Mutating an antibody Fv against a bacterial cupin protein

The target is a bacterial cupin domain-containing protein: MILHDSVDAGAGPRLHTHPYPETFIIEAGRAVFTVGDEELEAGPGQILVVPANIPHKFRTLGPMKSIHIHANPKFDTRWLE

The starting Fv, with heavy (HC) and light (LC) chains each numbered sequentially: VH: QVQLVQSGAEVKKPGSSVKVSCKASGGRMPVLLLSWVRQAPGQGLEWMGWILPVFTFPNYAQKFQGRVIITADESSNTAYMELNSLKSEDTAVYYCAKPGVRRRRGAIQIFGLIILIWGQGTMVTVSS VL: DIVLTQTPLSLPVSLGDQASISCRSSQSLLNDDGFSYLHWYLQKPGQSPKLLIYKVSKRASGVPDRFSGSGSGTDFTLKISRVEAEDLGVYFCSQSKGIASGTFGAGTKLELK

Predicted complex (target, then binder):
């Protein structure tokens, strides 16, 4: 499944996992991603590939446009927060 | 360290097609972003497109839209670039290339189209 | 499309010289993160290109500090403070402002007089 996302600053999901990989392609803006127990910042032109069962979340630092690719025909989200 | 090894040189006639392979070692193809870039003899570099193999998600430069097909085969850890309807101006060295990455807790951060690793190149000559 | 214009196309030097290569973009390469997405590659004779400088001024791993980049928006410069034999080859600027595709300058050949 492929999602086109356009959100304001301070947006993002709670910590979660998927039983499949999720990929984030950042077209514009920046976000801080939590991956497991670490943080990383991703910005324009960058791609973040999160494997199955790796806890993650993000929070936008400003307006952001991105493409989210779920390697599954349906969403399957396990919330940890 | 990821290495990219390409198929050998080819000589083609105008109107035909070419398919160049790029085999990755030291990294799995499904998690790699691979770009294709060409260089005509004595000339500069030209982007052709890229693919995210894990999702079969290609992106093509406008100049090549409709003539180029970029694919990947996870089982052989190999990507391919096919260029159709060849003309003499398609004579060039064709490179596969990948960007720098950072790994954190199993996740992979790819730094866009800032290319870190290049294949050795494949010469394609189009002549009658 | 974003056009990158390099000058000069050929730069003859003696070893030990300073060298300066210009890249001008038809559009601003400044992104909303405050960085300009302009990069430099060196292609030595018989070799594939190799990254030297990314995001204007950041040296890639293993690149000596005699290489420096500067510029903003549309005008960018690569400087070599003291040219060595291993620096000879063709220098390309490239841009990656968006994710769709990049472009390259035509190249500048750094060669001995």
């Amino acid at each position: 499944m492929i999602l086109h996302d356009s959100v304001d600053a301070g947006a993002g999901p709670r910590l979660h996992t998927h039983p499949y990989p999720e990929t984030f392609i950042i077209e514009a803006g920046r976000a801080v991603f939590t991956v497991g127990d670490e943080e990383l910042e991703a910005g324009p032109g960058q791609i973040l590939v999160v494997p199955a069962n790796i806890p993650h979340k993000f929070r936008t630092l400003g307006p952001m446009k991105s493409i989210h690719i779920h390697a599954n025909p349906k969403f399957d989200t396990r919330w940890l927060e | 360290q990821v290495q990219l090894v390409q198929s050998g040189a080819e000589v083609k006639k105008p109107g035909s097609s070419v398919k160049v392979s790029c085999k990755a070692s030291g990294g799995r193809m499904p998690v790699l972003l691979l770009s294709w870039v060409r260089q005509a003899p004595g000339q500069g570099l030209e982007w052709m497109g890229w693919i995210l193999p894990v999702f079969t998600f290609p992106n093509y430069a406008q100049k090549f839209q409709g003539r180029v097909i970029i694919t990947a085969d996870e089982s052989s850890n190999t990507a391919y670039m096919e260029l159709n309807s060849l003309k003499s101006e398609d004579t060039a060295v064709y490179y596969c290339a990948k960007p720098g990455v950072r790994r954190r807790r199993g996740a992979i951060q790819i730094f866009g189209l800032i290319i870190l690793i290049w294949g050795q190149g494949t010469m394609v000559t189009v002549s009658s | 499309d974003i056009v990158l214009t390099q000058t000069p196309l050929s730069l003859p030097v003696s070893l030990g010289d300073q060298a300066s290569i210009s890249c001008r973009s038809s559009q601003s390469l400044l992104n909303d993160d405050g960085f300009s997405y302009l990069h430099w590659y060196l292609q030595k004779p018989g070799q594939s290109p190799k990254l030297l400088i990314y995001k204007v001024s950041k040296r890639a791993s293993g690149v000596p500090d005699r290489f420096s980049g500067s510029g903003s928006g549309t005008d960018f410069t690569l400087k070599i403070s003291r040219v060595e034999a291993e620096d000879l080859g063709v220098y390309f600027c490239s841009q990656s402002k968006g994710i769709a595709s990049g472009t390259f300058g035509a190249g500048t050949k750094l060669e001995l007089k």

All structures and binding outcomes here are computed predictions, not measurements.

Q: Tell me if HC I110M compromises binding.

A: Yes, predicted binding is compromised, so the starting Fv remains the parent. In CDR-H3, both residues rest against target Ile47 and hydrogen-bond to it backbone to backbone. The contacts don't explain the loss, though isoleucine's exact shape may matter.

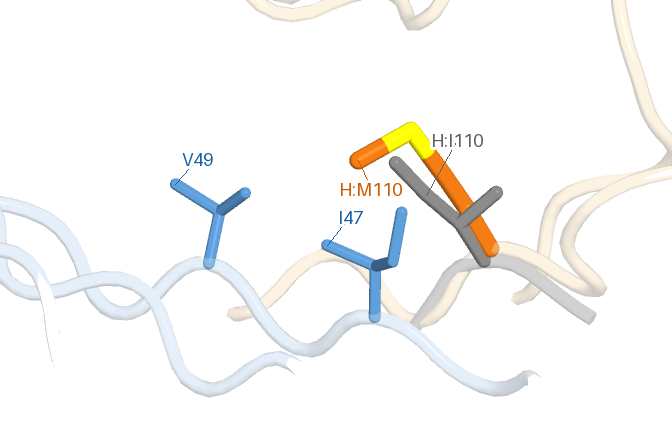
HC I110M near target Ile47 and Val49, with the old side chain gray, the new one orange and target residues blue. Each close-up shows one of several predicted models, with close polar atoms joined by dashes; the discussion ignores those that don't recur across predictions.

Q: Will HC I110L let the binder engage the target more strongly?

A: No, far less strongly, by prediction. Leucine only moves a branch along the side chain, yet the complex cannot be modelled reliably, leaving no new contacts to interpret.

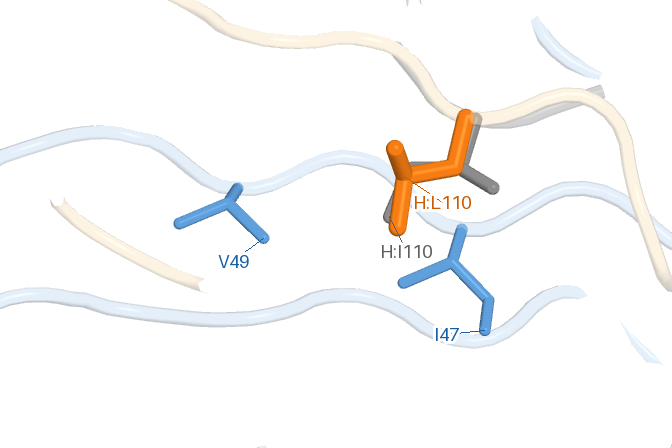
HC I110L near target Ile47 and Val49.

Q: Would ordering HC F55Y + HC I108L + LC I99Y give me a better binder?

A: No, a worse one is predicted. The old contacts survive, while HC Tyr55 adds a hydrogen bond to target Thr23 and LC Tyr99 adds one to target Glu27. Extra bulk may offset those bonds, but no single mutation can be blamed.

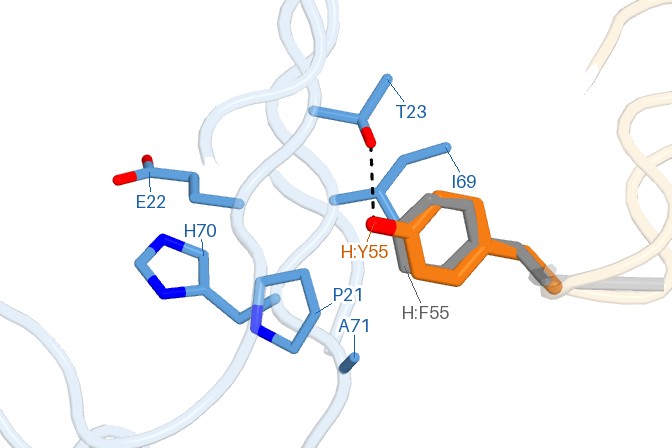
HC F55Y near target Thr23, Ile69 and Ala71.

Q: How does HC G106Y look for binding?

A: Promising: predicted binding improves, and this design becomes the parent. Glycine only grazes target Val49 and Pro51, whereas tyrosine lies against target Val35, Gly36 and Ile54. Covering that largely nonpolar patch plausibly outweighs a change next door, where HC Arg105 loses some packing and trades its salt bridge to target Glu38 for a backbone hydrogen bond.

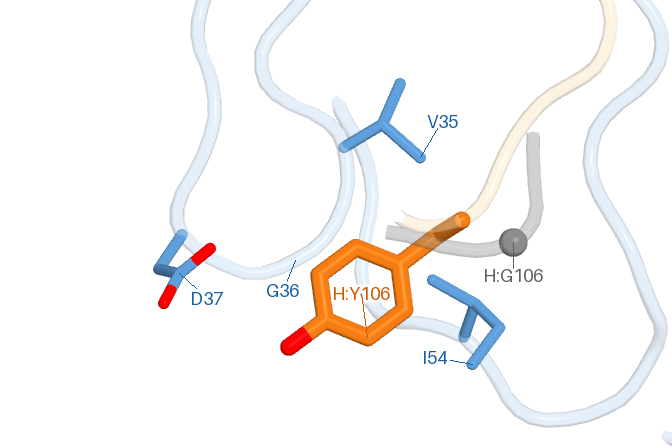
HC G106Y near target Val35, Gly36, Asp37 and Ile54.

Q: What is your best estimate: does LC D32S strengthen, weaken or preserve binding?

A: It preserves predicted binding, and the parent stays. Either residue in this CDR-L1 position touches target Arg30, so the negative charge seems dispensable.

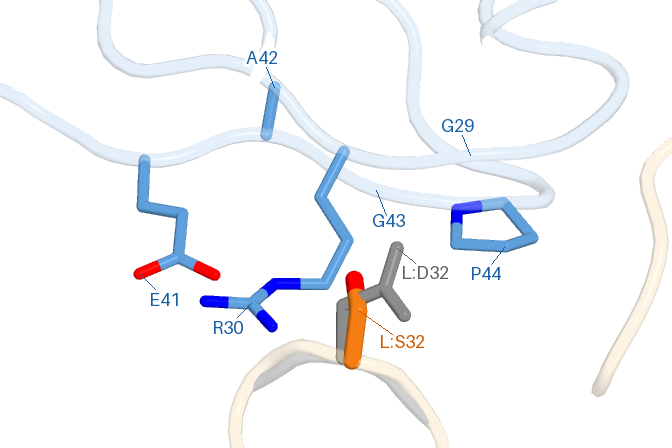
LC D32S near target Arg30 and Pro44, with the old binder laid onto the new pose.

Q: Is HC A107G something I'd regret ordering?

A: Probably; modelled binding gets worse. Alanine makes only light contact, but with glycine there, neighboring HC Ile108 loses its backbone hydrogen bond to target Val49, and HC Tyr106 shifts from target Val35 toward Asp37. Glycine's flexibility may unsettle the loop.

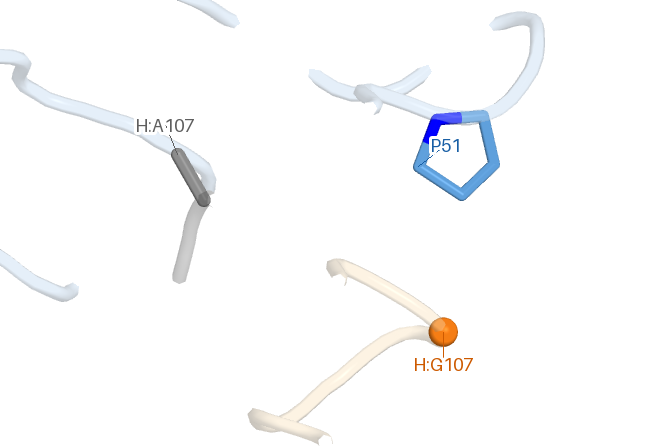
HC A107G near target Pro51, with the old binder laid onto the new pose.

Q: Tell me if HC L33V + HC L34I + HC F111I compromises binding.

A: No, predicted binding is intact, though the parent stays. HC Val33 loosens contact with target Ile47, HC Ile111 does likewise with target Gln46, and HC position 34 has no lasting contact either way. The packing given up appears to count for little.

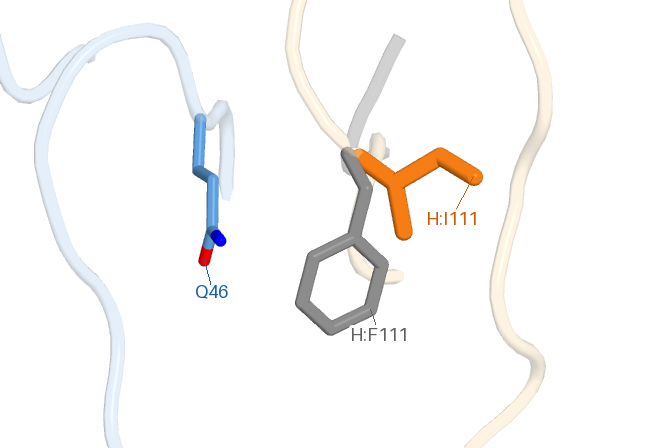
HC F111I near target Gln46.

Q: Will HC Q109T let the binder engage the target more strongly?

A: No, it is expected to bind less strongly. Glutamine hydrogen-bonds to target Gln46 and the backbone of target Glu41, and leans on target Leu48. The shorter threonine only skims the surface, suggesting that this site suits glutamine's reach and neutral amide.

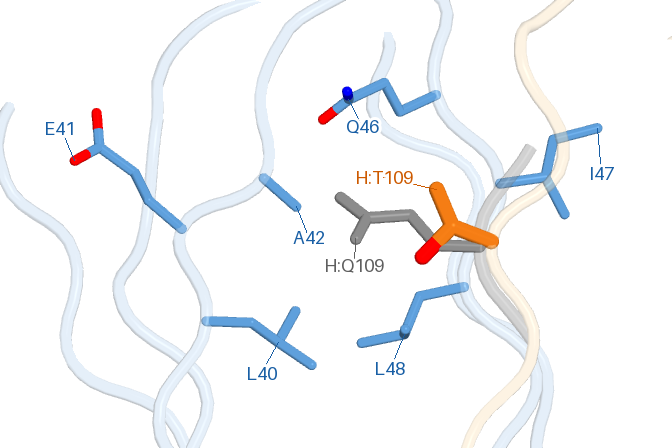
HC Q109T near target Glu41, Gln46 and Leu48.

Q: Would ordering HC M29S + HC F55H + HC I108L give me a better binder?

A: Yes, a better one is predicted, and all three mutations join the parent. In CDR-H2, HC His55 keeps phenylalanine's packing against target Thr23, Ile69 and Ala71 and adds a hydrogen bond to Thr23. HC Leu108 retains the backbone bond to target Val49, and HC position 29 stays off the interface. A compact polar ring may fit better than the larger tyrosine, but its contribution is not isolated.

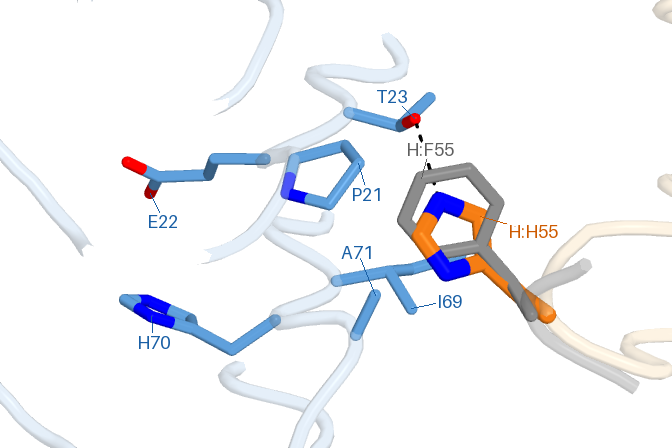
HC F55H near target Thr23, Ile69 and Ala71.

Q: How does HC L113Q look for binding?

A: Unremarkable, with computed binding unchanged and the parent retained. Neither side chain holds contact with the target, which probably explains why a polar replacement is tolerated.

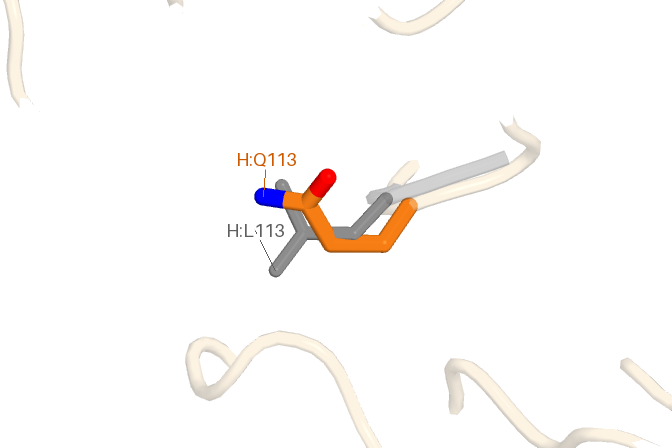
HC L113Q, with no target residue close enough to draw.

Q: Would you estimate that HC Q109T + HC F111I + LC G102L strengthens, weakens or preserves binding?

A: It greatly weakens predicted binding. HC Thr109 touches target Leu48 but lacks glutamine's bonds to target Glu41 and Gln46. HC Ile111 still meets Gln46, and LC position 102 has no stable contact before or after. Q109T probably contributes, given its effect alone, but the contacts don't explain the larger drop.

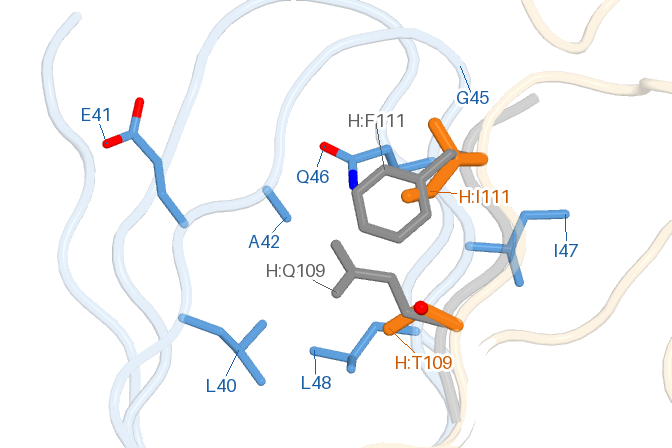
HC Q109T + HC F111I near target Glu41, Gln46 and Leu48.

Q: Is HC L108S something I'd regret ordering?

A: Not really; predicted binding is unchanged, and the parent keeps leucine. Serine makes the same backbone hydrogen bond with target Val49, so this position seems to work mainly through its main chain.

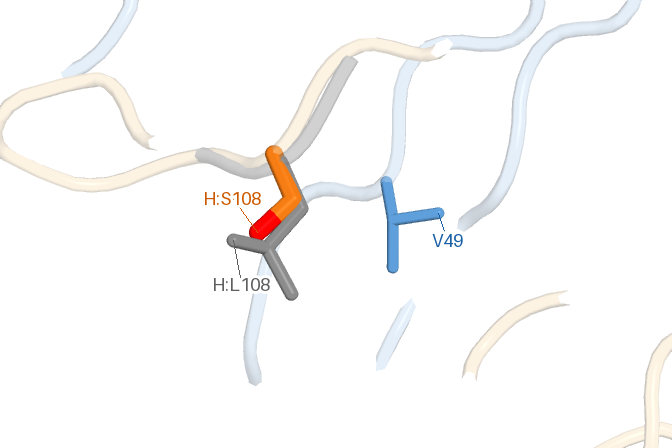
HC L108S near target Val49.

Q: Tell me if LC K97P compromises binding.

A: No, modelled binding is intact, and the parent stays. Lysine brushes target Pro44 and proline brushes target Gly45, so this CDR-L3 position probably has little to lose.

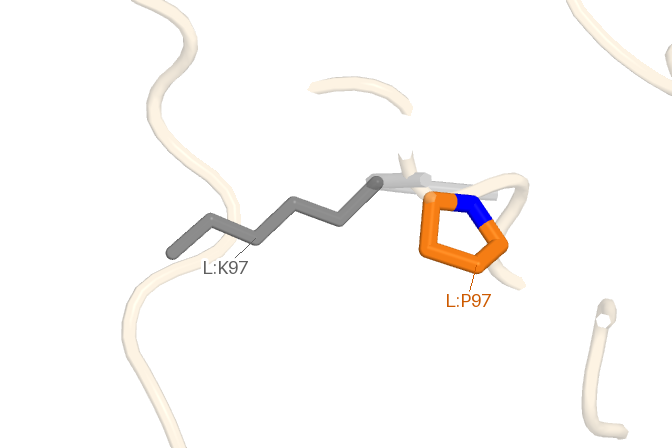
LC K97P, with no target residue close enough to draw.

Q: Will HC Y106I let the binder engage the target more strongly?

A: No, far less strongly, as computed. Isoleucine keeps contact with target Val35 and Ile54 and picks up Pro51, but gives up Gly36 and Asp37. A broad ring apparently covers this target loop in a way that a branched aliphatic group cannot.

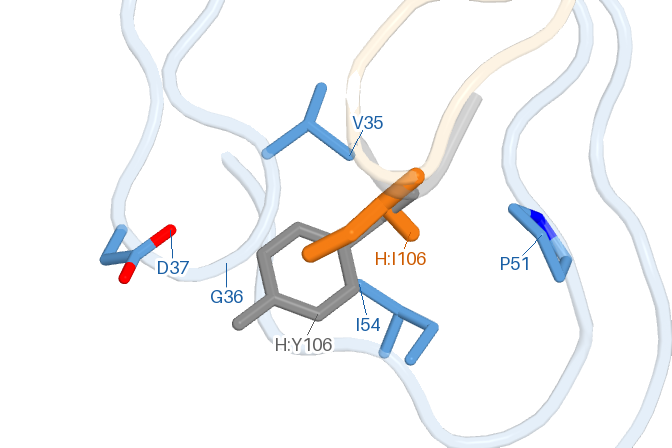
HC Y106I near target Val35, Gly36, Asp37, Pro51 and Ile54.

Q: Would ordering HC R104G + HC G112V + LC D33E give me a better binder?

A: No, a far worse one is predicted. HC Val112 touches target Ile47 but loses glycine's backbone bond to target Gly45, and HC Gln109 loses its bond to target Glu41. Removing HC Arg104 sacrifices packing against target Leu40, while LC Glu33 gains a salt bridge to target Arg30. Valine may disturb the backbone pairing, though the mutations' effects cannot be separated.

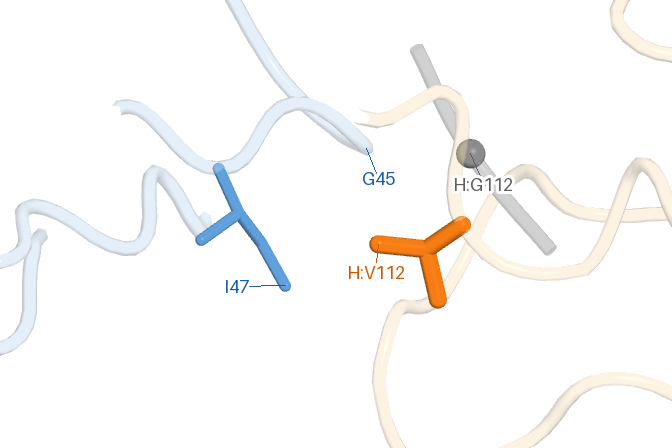
HC G112V near target Gly45 and Ile47.

Q: How does HC Y106L + HC I110V + HC F111Y look for binding?

A: Poor; predicted binding deteriorates sharply. HC Leu106 still reaches target Ile54 but loses Val35, Gly36 and Asp37. HC Val110 keeps the backbone bond to target Ile47, and HC Tyr111 stays against target Gln46. Losing the ring at HC position 106 is a plausible cause, although HC position 110 is also sensitive.

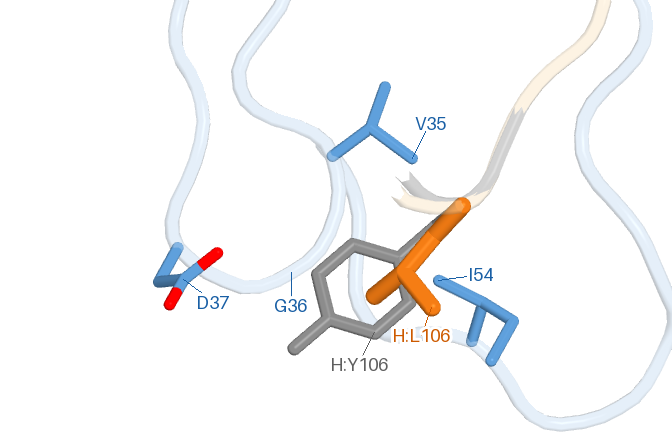
HC Y106L near target Val35, Gly36, Asp37 and Ile54.

Q: What is your best estimate: does HC Q109R strengthen, weaken or preserve binding?

A: It greatly weakens predicted binding. Arginine keeps glutamine's contacts with target Glu41, Gln46 and Leu48 and adds Leu40, so the contacts don't account for this. Placing a bulky charge beside those leucines may be costly.

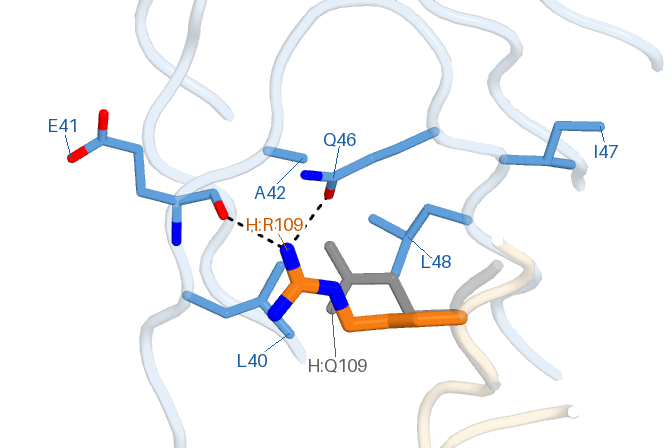
HC Q109R near target Leu40, Glu41, Gln46 and Leu48.

Q: Is HC R102F + LC N31D + LC D32S something I'd regret ordering?

A: Not really; computed binding is unchanged, and the parent stays. LC Ser32 gives up the salt bridge to target Arg30 that aspartate makes in this parent, but LC Asp31 forms its own while staying against target Pro44. One bridge may substitute for the other. HC position 102 makes no persistent contact either way.

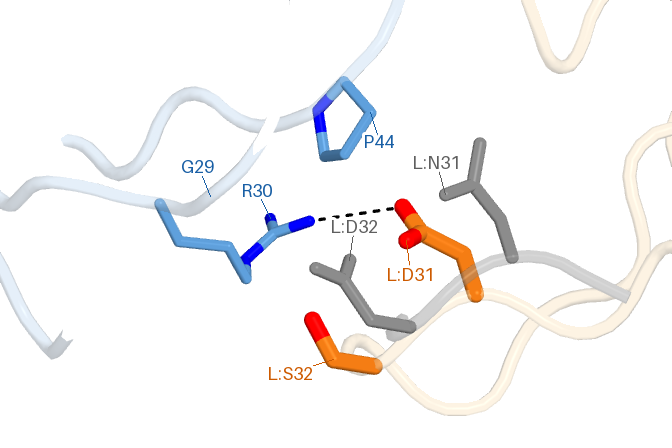
LC N31D + LC D32S near target Gly29, Arg30 and Pro44.

The best design carries HC M29S + HC F55H + HC G106Y + HC I108L. It is predicted to bind far better than the start, with a confidently modelled interface.

Its sequence: VH: QVQLVQSGAEVKKPGSSVKVSCKASGGRSPVLLLSWVRQAPGQGLEWMGWILPVHTFPNYAQKFQGRVIITADESSNTAYMELNSLKSEDTAVYYCAKPGVRRRRYALQIFGLIILIWGQGTMVTVSS VL: DIVLTQTPLSLPVSLGDQASISCRSSQSLLNDDGFSYLHWYLQKPGQSPKLLIYKVSKRASGVPDRFSGSGSGTDFTLKISRVEAEDLGVYFCSQSKGIASGTFGAGTKLELK

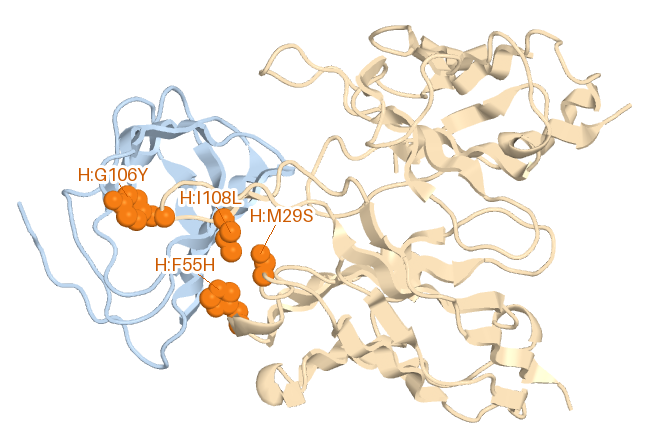
The final complex, with the target pale blue, the binder pale orange and side chains that differ from the start as orange spheres.

The predictions favor a CDR-H3 that pairs with the target backbone, joining HC positions 108, 110 and 112 to target Val49, Ile47 and Gly45. HC position 108 accepts leucine or serine, position 110 prefers isoleucine, and glycine is the safer choice at 112. Around that pairing, they favor HC Tyr106 over the target's Val35 to Asp37 stretch and Ile54, alanine at HC position 107, and the neutral amide of HC Gln109 at target Glu41 and Gln46.

Beyond that loop, the favored design places HC His55 by target Thr23, HC Phe57 against a cluster of target isoleucines, and an LC aspartate near target Arg30. The predictions argue against methionine or leucine at HC position 110, a branched aliphatic residue at 106, glycine at 107, and threonine or arginine at 109.